The site addressed here, on a DinB-like domain-containing protein, poses a problem of polar recognition. Its helices and loops present arginines, histidines and carboxylates with only scattered hydrophobic side chains, so a binder must displace water from many polar groups and offer them suitable partners in return.

Target sequence: MSVFHQPLREQIEALVDEHRQALAASLDGLTEEQARRRLVPSRTTLLGLVKHATFVEKVWFDEAVTGRSRAEIGIPKTPDQSFILAGSDTIESVRNAYRKACESSRRAVEKIDLDDLLPGNRRGPLPLRWVYLHVLRELAQHCGHADILREQILAAE

Starting minibinder, 92 residues: GFRFAPGASKLLLTRGDLEDAVFIVFDEIRKAKNDDEILEIARDAGQFFENERYREIMTEVFRANVGYVFKDDPSLARRALAAFDEVLGLYL

In silico complex, binder last:
Amino acid sequence: MSVFHQPLREQIEALVDEHRQALAASLDGLTEEQARRRLVPSRTTLLGLVKHATFVEKVWFDEAVTGRSRAEIGIPKTPDQSFILAGSDTIESVRNAYRKACESSRRAVEKIDLDDLLPGNRRGPLPLRWVYLHVLRELAQHCGHADILREQILAAE
Amino acid sequence: GFRFAPGASKLLLTRGDLEDAVFIVFDEIRKAKNDDEILEIARDAGQFFENERYREIMTEVFRANVGYVFKDDPSLARRALAAFDEVLGLYL
């Protein structure tokens, strides 16, 4: 109820945070094998989706904000590469990195207004409001992917 | 040389993921030294075209933005579009 009547910025942030939380929670109660399981014809795994979401956070709330290169930030050059799991990646490490990236994202834009331009994306300067809407769209689709993968994992018990 | 990961079309990608990929292609084309390099870049991006939905989205995004991205070099815009269309034709 209270969010329905908040200013636009608070509404957008609440919806983005809801999806951030939902994606992180999609790994709850799973084994490492379940998180890495290939359940669809694509090579997408649930753990890979959360790792990719960390990349999305850093592209839009680090690269776009700071102009640092993806190499300097420590993320891959392309979104497809961000799904690739290392042997050392675990539910704990990937989920913790995601939550840490989300907190860094909140801090990075805390004092930036919705109409302020973020300088660092290759499309040129972009207003924070567009970046928020883009990230919300991205998270909503990937949360849908995660829900289906999780349903399949749990049904196979 | 720049390359997308092998099997890039074999991921559950969003429109946003595909938009990022197209703008990376534009950056690589801007760096290209000749038309052979432009075509190599376009061929690598063509991996996504194995998926009909990704092909449609990337085509829409590429065509909508190529003129703006290369507004200061209309010849490069035309050559980029020609290379993209050549590769697209392999999947139609």

All structures and effects on binding described here come from computation, and none has been measured.

The binder meets the site with its N-terminal loop and first helix. Substitutions are in the binder, and each variant is compared with the template, the best design up to that point.

## Variant 1: D27Q

D27Q is predicted to bind worse. Binder Asp27, in the first helix, packs against target Arg122 and forms a salt bridge with it. The variant cannot be docked with confidence, but a neutral amide plausibly makes a poorer partner for arginine.

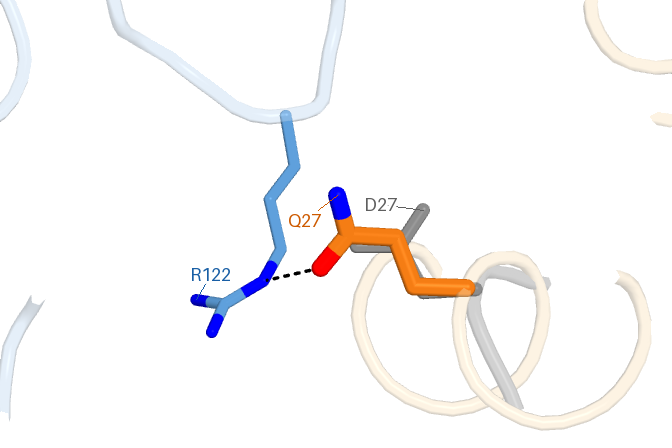
D27Q beside target Arg122, with the old side chain gray, the new one orange and target residues blue. Dashes in these pictures mark polar contacts in a single prediction; some don't hold up in repeat predictions, and the text doesn't count them.

## Variant 2: L11H + D20I

L11H + D20I is expected to reduce affinity sharply. Binder loop residue Leu11 rests against target Arg43, Asp80 and Phe83, while helical Asp20 pairs with target Arg70 and touches Pro79. No reliable complex emerges. Either the added polarity at position 11 or the lost charge at 20 could be responsible.

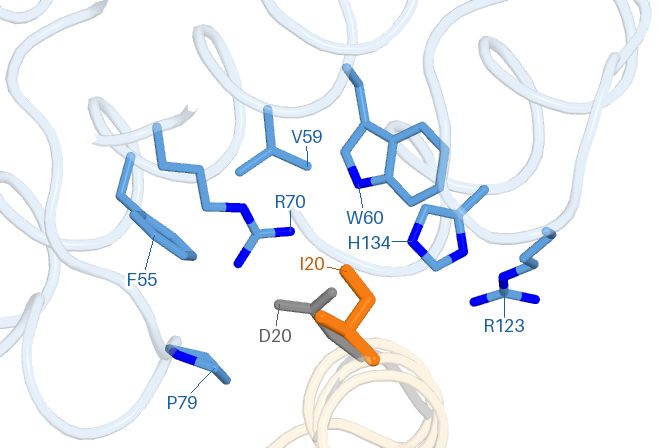
D20I laid onto the template's pose, near target Arg70, Pro79 and Arg123.

## Variant 3: D17Y

D17Y is expected to hurt binding. Binder Asp17, early in the helix, hydrogen-bonds to target His52 and His142, despite the like charge of nearby Glu138. The variant's placement is uncertain, but a bulky phenol probably cannot reproduce this compact polar arrangement.

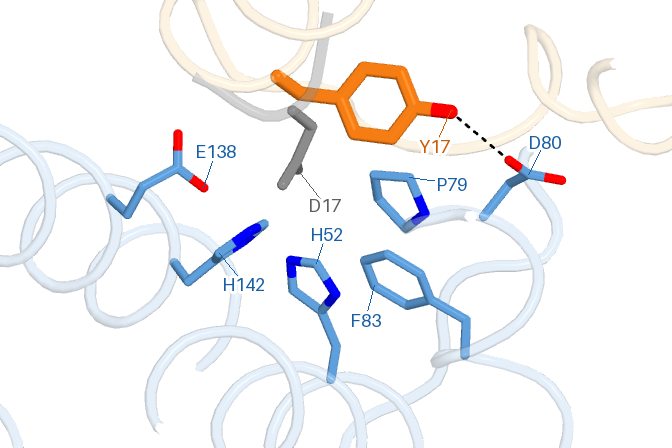
D17Y among target His52, Pro79, Glu138 and His142.

## Variant 4: G7A + D20S

With G7A + D20S, predicted binding is far worse. Binder Gly7 only grazes target Arg43 from the loop, and serine cannot replace Asp20's salt bridge to target Arg70. Lost charge and reduced loop flexibility are both possible causes, and the model finds no dependable binding geometry.

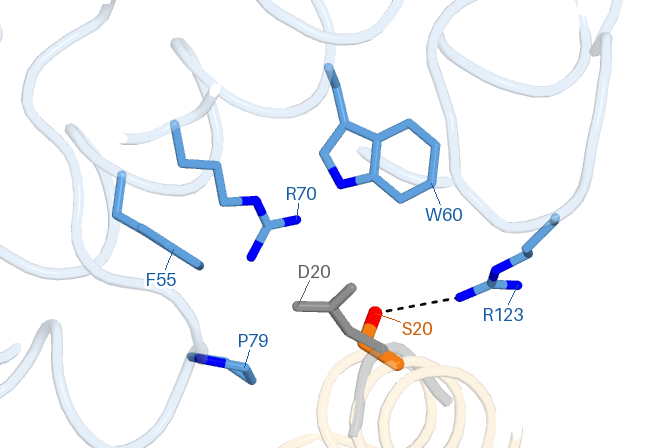
D20S near target Phe55, Arg70 and Pro79.

## Variant 5: E19D

E19D is predicted to bind worse. From the helix, binder Glu19 bridges target Arg123 and Arg137, whereas Asp19 reaches only Arg123. The charge is unchanged, so the missing methylene appears to matter.

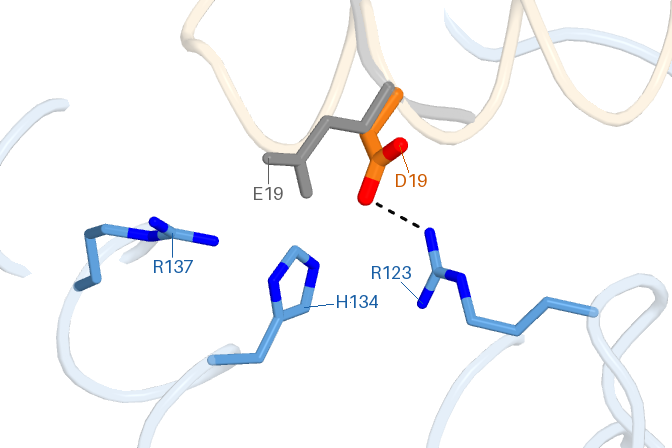
E19D with target Arg123, His134 and Arg137.

## Variant 6: L13F + E19F

A large drop in affinity is expected for L13F + E19F. Binder loop residue Leu13 packs against target Phe83, and Glu19 serves two target arginines. Phe19 can form neither salt bridge, and Phe13 may crowd its neighbor, but the complex is too uncertain to tell.

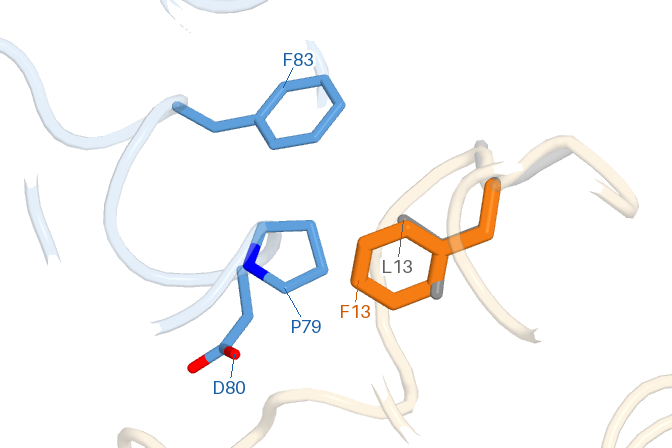
L13F near target Pro79, Asp80 and Phe83.

## Variant 7: T14S + I24V

T14S + I24V is predicted to bind better and becomes the template. At the end of the binder loop, Ser14 keeps threonine's hydrogen bond to target Glu138 and its packing on Gln141 and His142, but no longer packs on Glu138. Helical Val24 retains target Thr78 and gives up Arg122.

Elsewhere, binder Ala5 packs on target Asp80, the binder Arg15 backbone hydrogen-bonds to target Gln141, and binder Glu28 pairs with target Lys77. Smaller side chains may let the binder settle differently, though neither substitution can be credited alone.

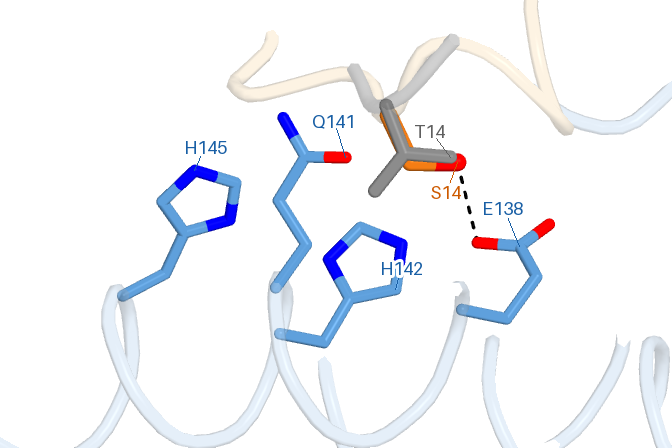
T14S with target Glu138, Gln141, His142 and His145.

## Variant 8: D20E

D20E leaves predicted binding essentially unchanged and is not retained. In this template, binder Asp20 pairs with both target Arg70 and Arg122 and touches Pro79. Glutamate does the same, suggesting latitude in length, although the bridge from binder Glu28 to target Lys77 disappears.

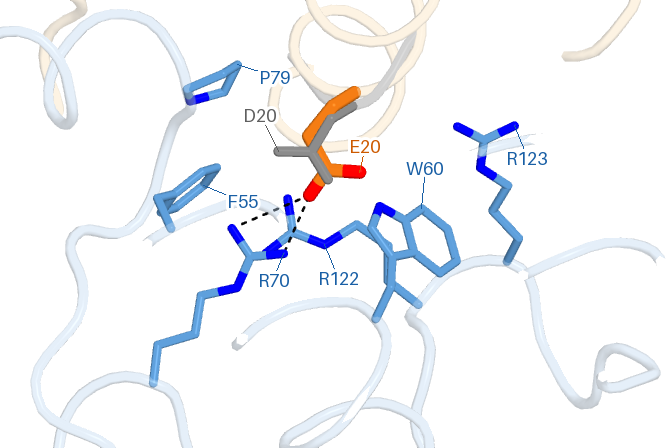
D20E with target Arg70, Pro79 and Arg122.

## Variant 9: R15W

R15W is expected to reduce affinity. Binder Arg15, at the start of the helix, lies close to the like charge of target Arg137. Tryptophan removes that repulsion, packs on Arg137 and preserves the backbone hydrogen bond to target Gln141, so the contacts do not explain the decline.

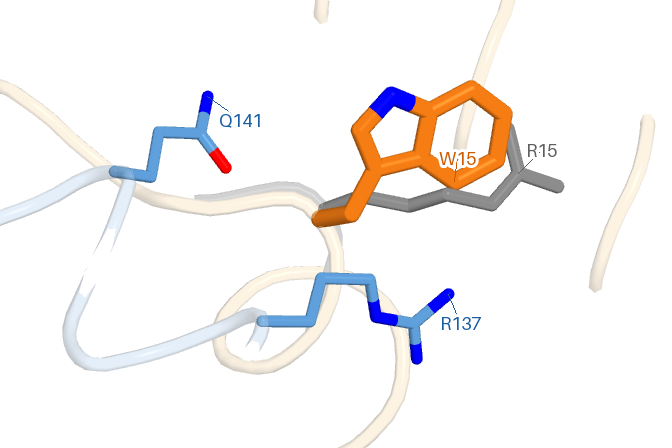
R15W beside target Arg137 and Gln141.

## Variant 10: K10D

K10D is expected to enhance affinity and joins the template. Like lysine, Asp10 in the binder loop packs on target Arg43 and shares a backbone hydrogen bond with it. It also touches target Ser42, while binder Phe4 and Ala5 lose their packing on target Asp80. No new salt bridge appears, but a negative charge probably suits a target loop carrying Arg38 and Arg43.

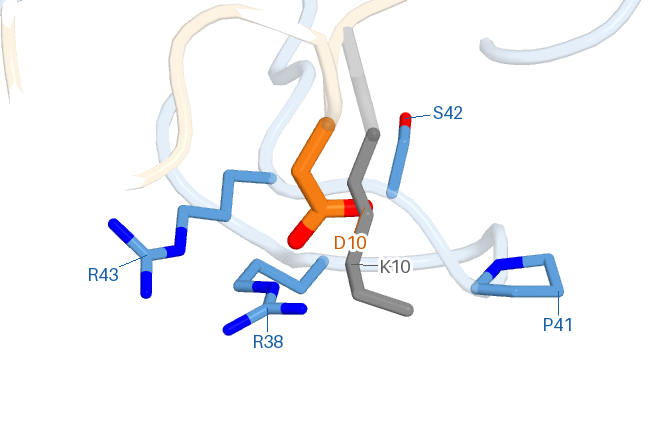
K10D near target Arg38, Pro41, Ser42 and Arg43.

## Variant 11: D20E

On the updated template, D20E is again predicted to bind about equally well, and aspartate stays. Either binder carboxylate engages target Arg70 and Arg122 and rests against Pro79.

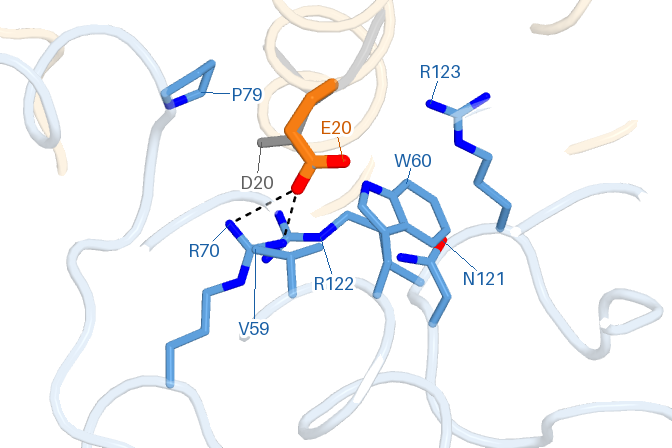
D20E amid target Arg70, Pro79, Arg122 and Arg123.

## Variant 12: S14T + D20E

S14T + D20E is expected neither to help nor to hurt, and is set aside. Binder Thr14 restores packing on target Glu138, and Glu20 keeps both salt bridges. Binder Phe4 regains target Asp80, while binder Arg15 loses its hydrogen bond to target Gln141 and binder Asp17 its packing on target Pro79. Since D20E alone is neutral, position 14 seems to accept either small hydroxyl residue.

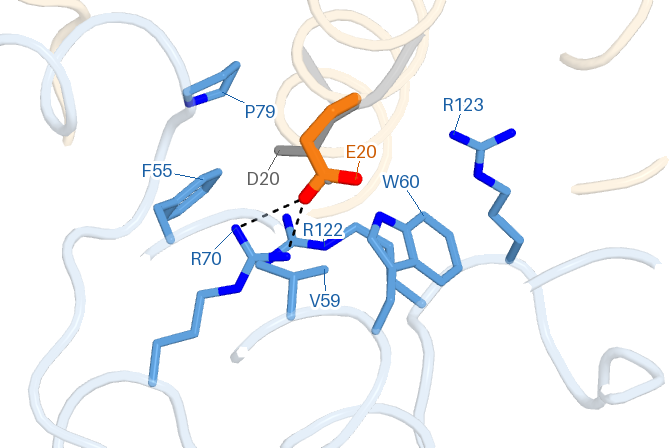
D20E near target Phe55, Arg70, Pro79 and Arg122.

## Variant 13: L11F

Predicted affinity holds steady with L11F, and leucine remains. Binder Phe11 touches the same target residues, Arg43, Asp80 and Phe83, so this loop position apparently has room for a ring but gains nothing from it.

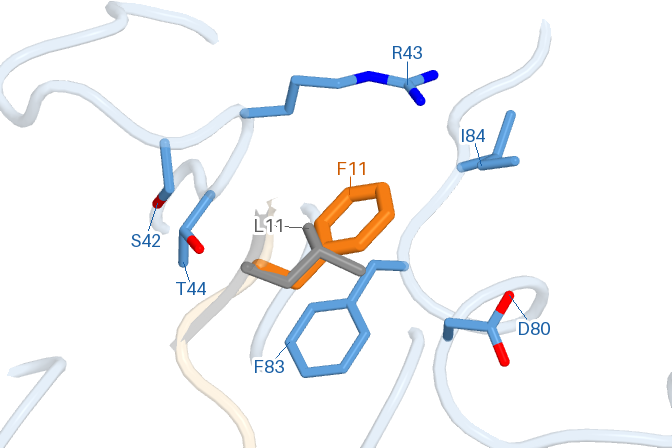
L11F with target Arg43, Asp80 and Phe83.

## Variant 14: G7I

G7I is predicted to bind worse. Binder Ile7 packs on target Arg43, which glycine only brushes. Binder Phe4 and Ala5 gain packing on target Asp80, and binder Asp17 on target His52, but binder Asp20 loses its bridge to target Arg122. Added contacts bring no benefit here, perhaps because the loop favors glycine's backbone freedom.

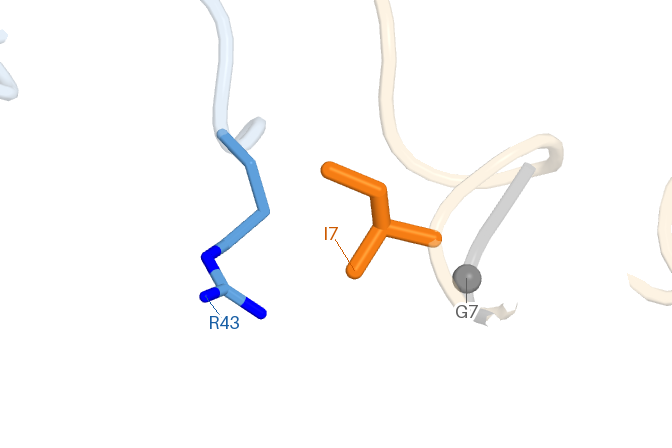
G7I next to target Arg43.

## Variant 15: D20S + F23M

D20S + F23M is expected to hurt binding. Binder Ser20 still touches target Pro79 but loses the salt bridges to Arg70 and Arg122. One helical turn along, Met23 packs on target Arg122 and Arg123 as phenylalanine does, and binder Asp17 adds packing on target His52. The lost charge is the likelier cause, although the substitutions are not separated.

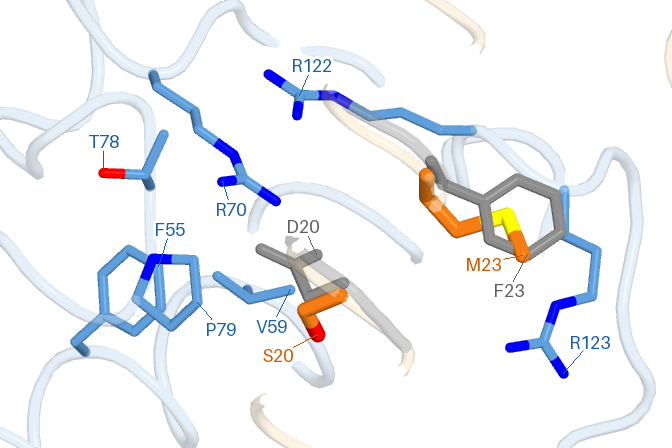
D20S and F23M with target Arg70, Pro79, Arg122 and Arg123.

## Variant 16: A21V

A21V is expected to help binding and is carried forward. Binder Ala21, in the helix, scarcely reaches target Pro79, whereas valine packs against it. The two extra methyl groups probably fill a small gap beside the nonpolar proline ring.

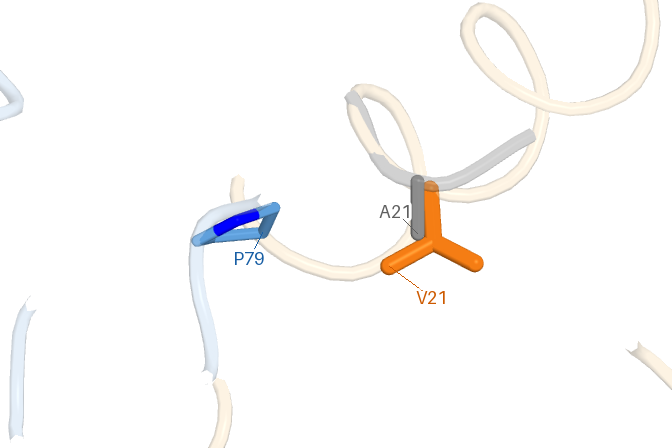
A21V beside target Pro79.

## Variant 17: D27E

D27E is predicted to bind about as well as the template and is not adopted. Binder Glu27 preserves the packing and salt bridge with target Arg122. Together with D27Q, this suggests that charge matters more than length here.

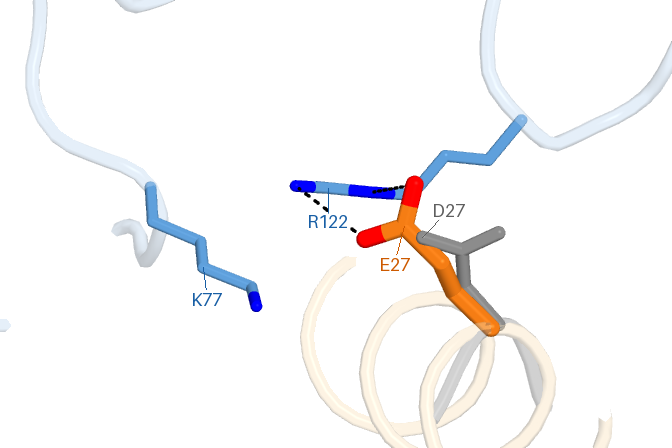
D27E near target Lys77 and Arg122.

## The resulting design and the site's preferences

The best design is variant 16, which carries K10D + T14S + A21V + I24V. It is predicted to bind far better than the starting design, with a confidently modelled interface.

Final sequence: GFRFAPGASDLLLSRGDLEDVVFVVFDEIRKAKNDDEILEIARDAGQFFENERYREIMTEVFRANVGYVFKDDPSLARRALAAFDEVLGLYL

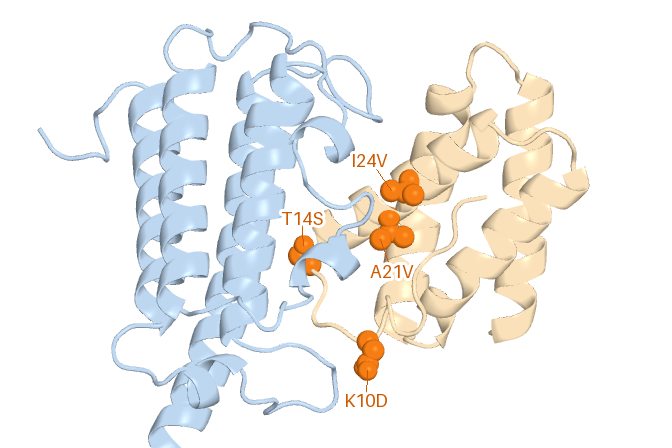
The final complex, with the target pale blue, the binder pale orange and side chains that differ from the start as orange spheres.

The predictions favor a binder helix that presents carboxylates to the target's arginines. Binder position 19 prefers glutamate, long enough to span Arg123 and Arg137, while positions 20 and 27 accept either acid, facing Arg70 and Arg122 respectively. Asp17 supplies hydrogen bonds to target His52 and His142. Packing comes from binder Val21 on target Pro79, Val24 on Thr78, and Phe23 on Arg122 and Arg123.

In the binder loop, the predictions favor aspartate at 10 beside target Arg43, leucine or phenylalanine at 11 against target Phe83, and serine or threonine at 14 for target Glu138. They argue against removing the helix's carboxylates at 17, 19, 20 or 27, shortening Glu19, or introducing bulky hydrophobic residues in place of Gly7 or Arg15.